# An antibody Fv against an Asgard Amphi-Trp domain

The binder covered a mixed surface on an Amphi-Trp domain-containing protein from the Asgard group. VH lay mainly along a charged helix, while VL reached across the start of that helix to neighbouring loops and strands rich in nonpolar side chains.

Target sequence: MDIDQFEFEEELTQNALADLLEKVADEIRKGESLELPMPSLREGVITLPLNEPIETGIEVKLRKSKIRLNIALGWTRFDFAEVGD

Starting Fv: VH: EVQLQESGPSLVKPSQTLSLTCSVTGDSVSSDRWSWIRKFPGNKLEYMGYINRGGSLYYHPSLKSRISITRDTSKNQYYLQLNSVTTEDTATYYCARGFLYYWGQGTSVTVSS VL: DIVLTQSPATLSVTPGDSVSLSCRASQSAAFFLHWYQQKSHESPRLLIKYAKALESGIPSRFSGSGSGTDFTLSINSVETEDFGMYFCQQSFSRPYTFGGGTKLEIK

The predicted pose of the binder on its target:
Amino acid sequence: MDIDQFEFEEELTQNALADLLEKVADEIRKGESLELPMPSLREGVITLPLNEPIETGIEVKLRKSKIRLNIALGWTRFDFAEVGD
Amino acid sequence: EVQLQESGPSLVKPSQTLSLTCSVTGDSVSSDRWSWIRKFPGNKLEYMGYINRGGSLYYHPSLKSRISITRDTSKNQYYLQLNSVTTEDTATYYCARGFLYYWGQGTSVTVSS
Amino acid sequence: DIVLTQSPATLSVTPGDSVSLSCRASQSAAFFLHWYQQKSHESPRLLIKYAKALESGIPSRFSGSGSGTDFTLSINSVETEDFGMYFCQQSFSRPYTFGGGTKLEIK
Repeated sequence: MDIDQFEFEEELTQNALADLLEKVADEIRKGESLELPMPSLREGVITLPLNEPIETGIEVKLRKSKIRLNIALGWTRFDFAEVGD
Repeated sequence: EVQLQESGPSLVKPSQTLSLTCSVTGDSVSSDRWSWIRKFPGNKLEYMGYINRGGSLYYHPSLKSRISITRDTSKNQYYLQLNSVTTEDTATYYCARGFLYYWGQGTSVTVSS
Repeated sequence: DIVLTQSPATLSVTPGDSVSLSCRASQSAAFFLHWYQQKSHESPRLLIKYAKALESGIPSRFSGSGSGTDFTLSINSVETEDFGMYFCQQSFSRPYTFGGGTKLEIK
């Protein structure tokens, strides 16, 4: 199974992160697509078509000196969905 | 399509309050972030602040004591108030939608006695 | 505050030339750097968001590059409608700031 995977890692200020999350939330509410900055791509962005239901997971790992918050979102791509409901 | 139009006085006397309106069409003023930006003589731009979808505010620290941004969903407008103006507040004022995706036409304000 | 220094202040070119405009930040803005064009008597228009992402409807002759503190807006084969002011803006750290602008003018 071929998997296209795009990612970046960046240290953000609290307000840069809040701005990014606010943008994500606003786009999810509009219900069409989610445009994410993706500096690893030539185009600098990736656009994801939204589709309900959105599988959502939240995981918190508490370690001695570190906290990791993982928020995982997933949904079936409409253009790859099998016909035959 | 979303359209933004600034309106308000073009001349304000020092020590008065500058009040500007941004009229929004094509989208709800409660569905996005809405900003005010000003351009001084000499092409210097300053980001003044915003009101976001949830009603949370941000103000530039140098303006915090005299700026107010509000909105009225029934009129689909949002507003800038800048108290105690001086000649240094002379600028073209723009409203802007979202994360500065679209800007209004701008309105020129002169502060002079 | 992150200070954005644009250079050169003025760039005189002939249509068809390719040009690069610089924006340097006093401290890292990561990739939260955006470019705007403003022609005489017009409102600013977003060209590039997040350092290199071309805004919808903007011609592909415009491109952005850089991250951190050094950013570049490039125009491949300048056209007559491209003359005007260009501003960079950072949204990484409050207060959000703009560069002083580069004027692109006909030689």

Residues are numbered sequentially along each chain, not by an antibody scheme. All structures and binding outcomes here were computed, and none was measured. Each mutant was compared with its parent, the best design up to that point.

## The target's N-terminal loop and adjoining helix

VH S30T + VL A30S + VL S93D was predicted to improve binding. In CDR-L1, A30 had simply rested against target E10, whereas serine offered that residue a hydrogen bond, a plausible source of the gain. VH position 30 made no steady contact with either side chain, and VL D93 only grazed target T13 and N15. Nearby contacts also shifted, so no single mutation could be credited. All three were carried forward as the new parent.

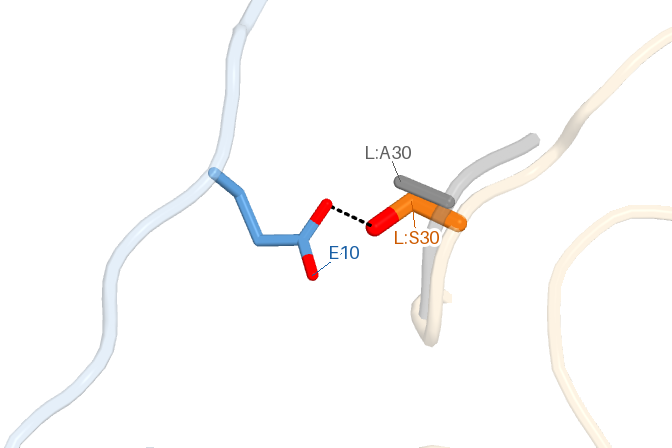
VL A30S beside target E10, with the old side chain gray, the new one orange and target residues blue. Here and below, any dashes link polar atoms that lie close in one sampled model; only those that persist from model to model count as bonds in the text.

For VH D32E + VH R33K + VL F92D, the predicted effect was strongly negative. The conservative VH mutations kept their salt bridges, position 32 to target K30 and position 33 to target D19 and E22. In CDR-L3, however, F92 had lain against target L12 and A16, and aspartate made only a backbone hydrogen bond to target T13. Putting a charge beside that nonpolar patch probably contributed.

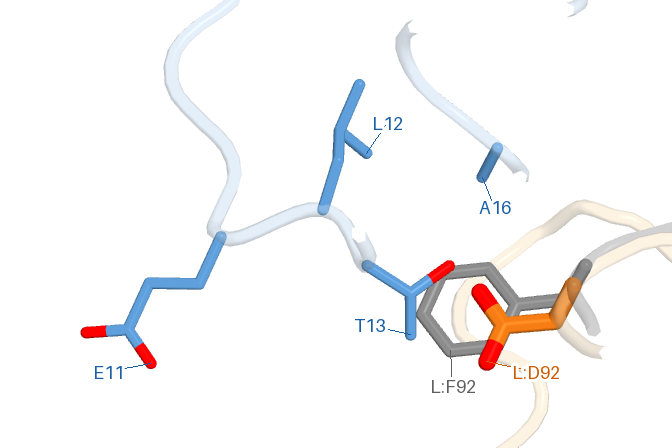
VL F92D with target E11, L12, T13 and A16.

VL S30K + VL F31S + VL F32S brought a large predicted loss. Lysine touched target E10 but did not keep the serine's hydrogen bond. F31 had covered target E10 and P39, and F32 target F8 and L12. The serines replacing them hardly reached the target, which suggests that CDR-L1 needed some hydrophobic bulk.

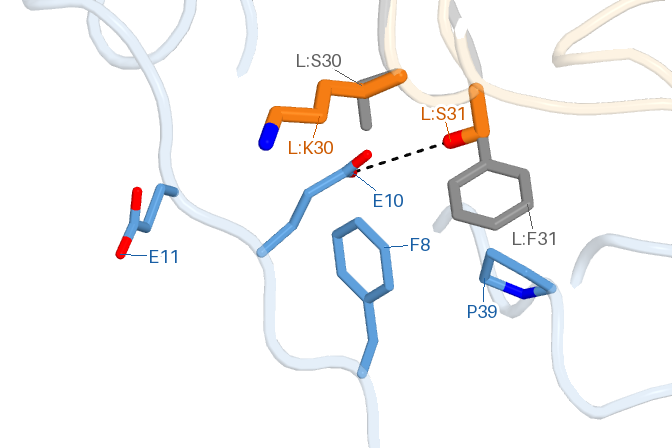
VL F31S and S30K with target F8, E10, E11 and P39.

VH D32Y + VL Y50L + VL F92T was much less likely to bind, by the model. In the parent, VH D32 paired with target K30, VL Y50 in CDR-L2 lay on target P37 and V45, and VL F92 covered target L12 and A16. The mutant could not be placed reliably on the target, so its contacts offered no way to divide the blame.

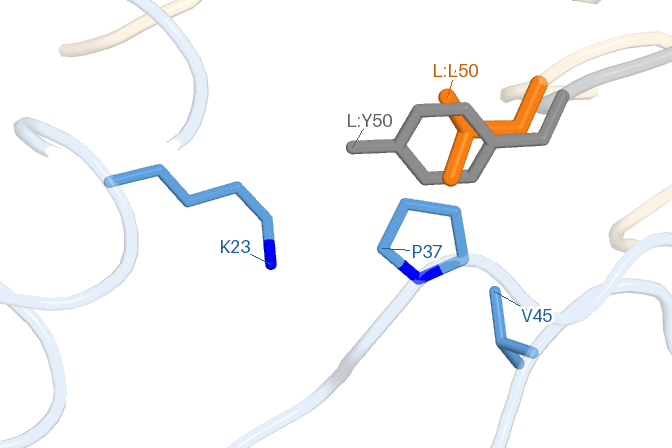
VL Y50L with target K23, P37 and V45.

Predicted binding was far weaker with VL F32Y + VL R94F. Tyrosine left target F8 and L12 for P37, and phenylalanine in CDR-L3 only brushed target N15, against which the arginine had rested. VL F31 also lost target E10, and VH R53 its salt bridge to target D26. The added hydroxyl may have suited the nonpolar patch poorly, though its effect was not isolated.

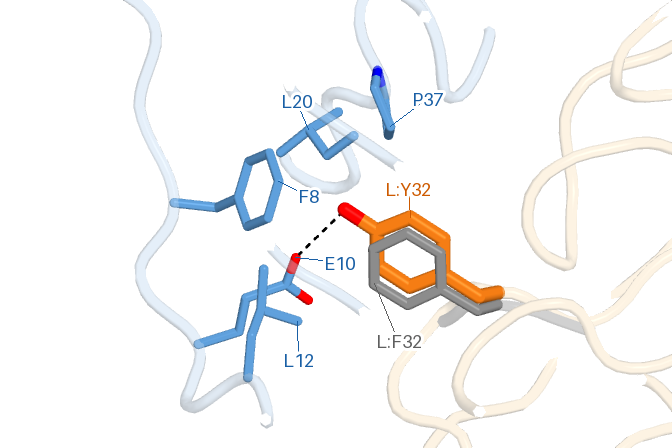
VL F32Y with target F8, E10, L12, L20 and P37.

## The proline-bearing segment and the helix face

VH S31G + VL K52R + VL D93E was predicted to impair binding. K52 in CDR-L2 had hydrogen-bonded to the backbone of target P39 and L41 while lying against P39 and G44. Arginine kept only the contacts with P39, hinting that fit mattered here as well as charge. VH position 31 remained marginal to the interface, and VL E93 lost the aspartate's faint contacts.

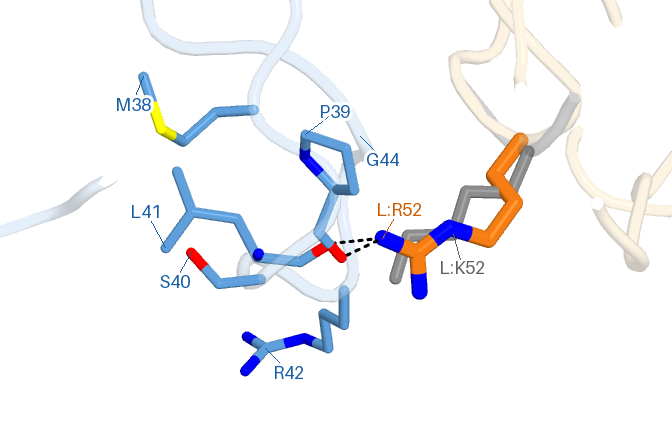
VL K52R with target M38, P39, S40, L41, R42 and G44.

The predicted effect of VH F99I + VL Y96W was negative. F99 in CDR-H3 had spanned target E22 and K23, but isoleucine reached only K23. Tryptophan in CDR-L3 leaned on target D19 without the hydrogen bond that tyrosine had supplied. New contacts elsewhere, including a salt bridge from VL R94 to target D19, apparently did not compensate.

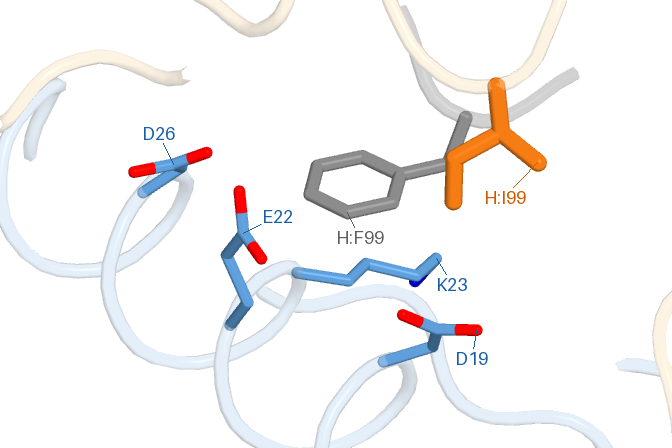
VH F99I with target D19, E22, K23 and D26.

With VH Y50K + VL F31M + VL F32I, predicted binding fell sharply. The mutations removed a CDR-H2 tyrosine that skimmed target E22, along with the CDR-L1 rings covering target F8, E10, L12 and P39. No dependable bound arrangement emerged, leaving the cause unresolved.

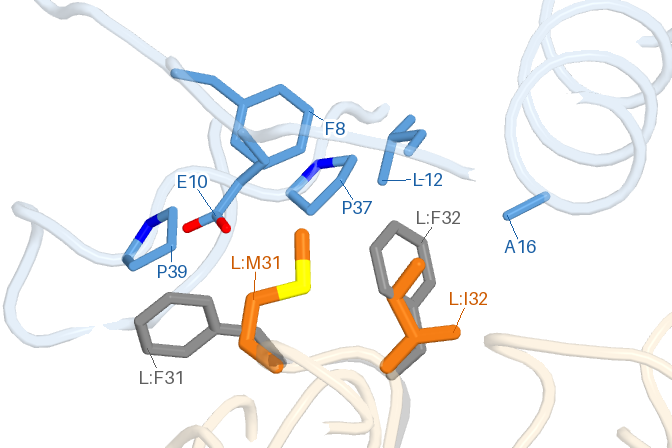
VL F31M and F32I with target F8, E10, L12, A16, P37 and P39.

VH D32N + VL A53F also gave a large predicted loss, again without a trustworthy placement. Asparagine removed the charge that had paired with target K30. VL A53 had sat close against target G44 and V45, where a phenyl ring may not have had room. Either change could have been responsible.

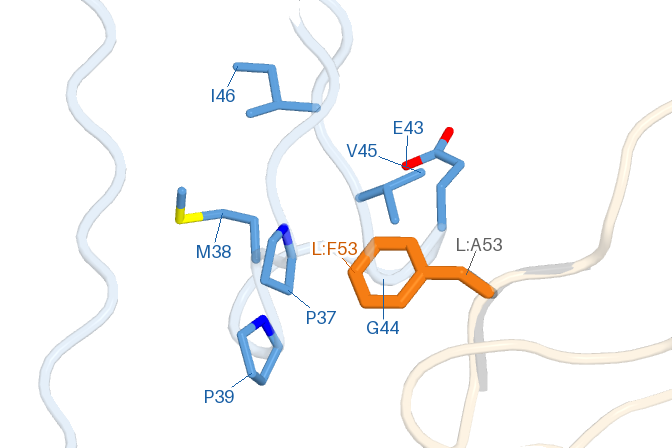
VL A53F, laid onto the parent's pose, with target P37, M38, P39, E43, G44, V45 and I46.

VL K52A + VL Y96N was less likely to bind, by the model. Neither shorter side chain kept a steady contact, so the hydrogen bonds to the backbone of target P39 and L41 and to target D19 disappeared. Both positions seemed to need enough reach to deliver a donor to its partner.

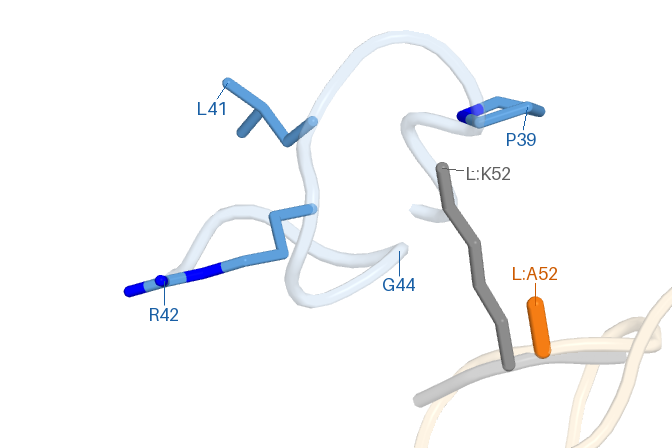
VL K52A with target P39, L41, R42 and G44.

VH F99Y + VL Y50M was predicted to impair binding severely. The new VH tyrosine stayed against target K23 and hydrogen-bonded to target E22. Methionine kept target P37 but lost V45, and VL F32 slipped off target F8. An added hydrogen bond was no guarantee of a predicted gain when nonpolar contacts were lost alongside it.

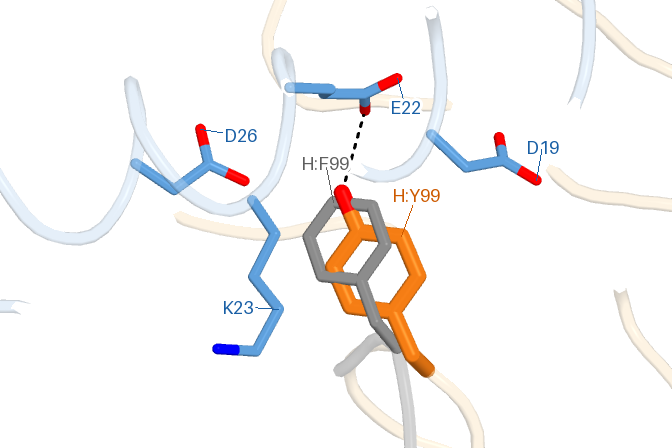
VH F99Y with target D19, E22, K23 and D26.

## The helix ends and flanking nonpolar patches

Predicted binding was weaker for VH Y50L + VL F92N. Leucine gave up a faint contact with target E22. Asparagine, like aspartate earlier, exchanged the ring's cover of target L12 and A16 for a backbone hydrogen bond to target T13. VL D93 and R94 gained polar contacts with target N15 and D19, which may have softened the loss.

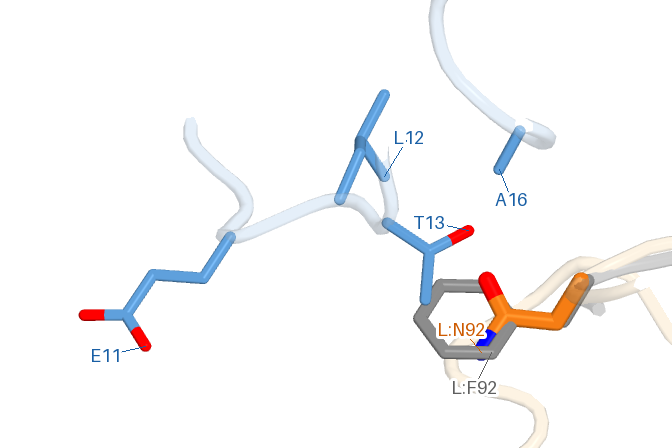
VL F92N with target E11, L12, T13 and A16.

The model rated VL F32Y + VL Y50I as far less likely to bind. Tyrosine kept target L12 but lost F8, and isoleucine kept target P37 but lost V45. Both nonpolar patches were therefore less well covered, which may have contributed.

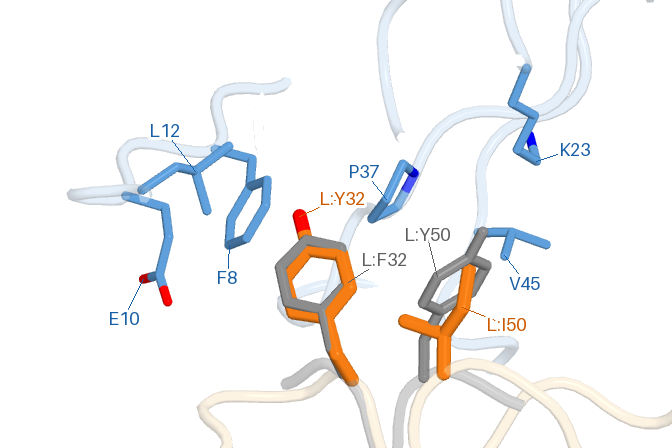
VL F32Y and Y50I with target F8, E10, L12, K23, P37 and V45.

VH R53S + VL F32L gave a predicted gain. R53 in CDR-H2 had formed a salt bridge with target D26 but also lay against target R29, bringing two positive charges together. Serine hydrogen-bonded to D26 and probably relieved that repulsion. Leucine only lightly touched target L12 and A16, while neighbouring VL F31 picked up target F8 and P37. Losing the ring's contacts at VL position 32 was therefore tolerable in this setting, although the two mutations were never separated. Both were carried forward into the new parent.

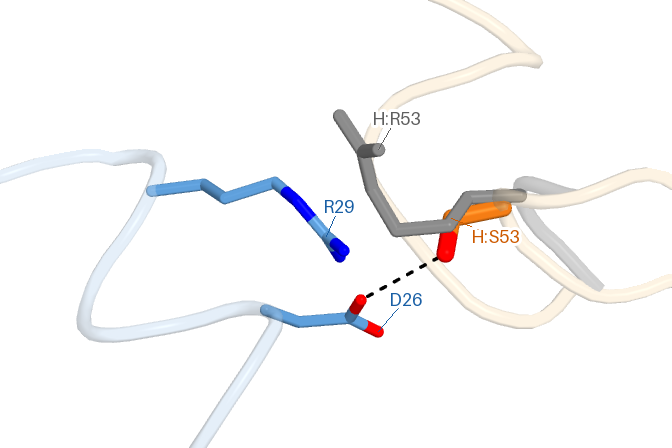
VH R53S with target D26 and R29.

The predicted effect of VH F99L + VL Y50F + VL K52E was strongly negative. Leucine lost the ring's contacts with target D19, E22 and K23. Glutamate, unable to donate hydrogen bonds to backbone carbonyls as lysine can, merely grazed target P39. VL F50 kept target P37 and V45, so the contacts pointed more toward the other two mutations.

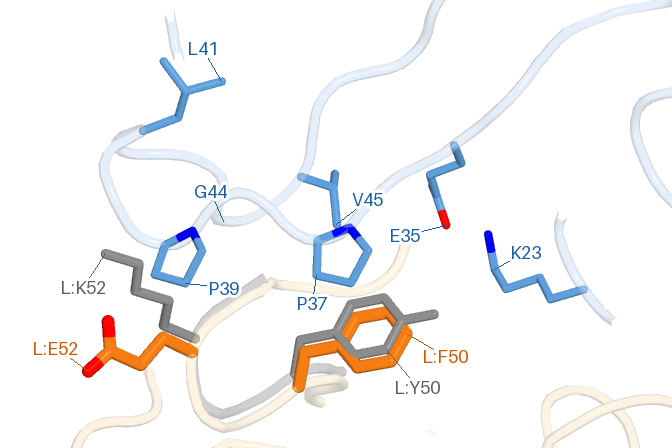
VL Y50F and K52E with target K23, E35, P37, P39, L41, G44 and V45.

## The whole interface

The best design overall carried VH S30T + VH R53S + VL A30S + VL F32L + VL S93D. Its predicted binding was stronger than that of the starting Fv, and the modelled interface was moderately confident.

Final Fv: VH: EVQLQESGPSLVKPSQTLSLTCSVTGDSVTSDRWSWIRKFPGNKLEYMGYINSGGSLYYHPSLKSRISITRDTSKNQYYLQLNSVTTEDTATYYCARGFLYYWGQGTSVTVSS VL: DIVLTQSPATLSVTPGDSVSLSCRASQSASFLLHWYQQKSHESPRLLIKYAKALESGIPSRFSGSGSGTDFTLSINSVETEDFGMYFCQQSFDRPYTFGGGTKLEIK

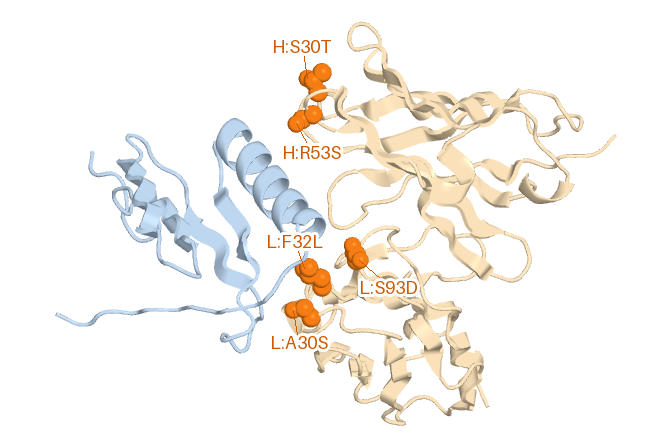
The final complex, with the target pale blue, the binder pale orange and side chains that differ from the start as orange spheres.

Because mutations always came in groups, these preferences are inferences. Along the target helix, the predictions favor complementary charges: VH R33 against target D19 and E22, and VH D27 and D32 near target K30. They also favor phenylalanine at VH 99 across target D19, E22 and K23, tyrosine at VL 96 bonding to target D19, and a small neutral donor at VH 53, where target D26 adjoins R29.

On the loops and strands, the predictions favor aromatic cover from VL F31 over target F8, P37 and P39, VL Y50 over target P37 and V45, and VL F92 over target L12. Leucine suited VL 32, serine at VL 30 bonded to target E10, and lysine at VL 52 reached the backbone of target P39 and L41. The predictions argue against small polar residues at VL 31, 32 or 92, tyrosine at VL 32, bulk at VL 53, and any tested replacement of VL Y50, VL K52, VL Y96 or VH F99.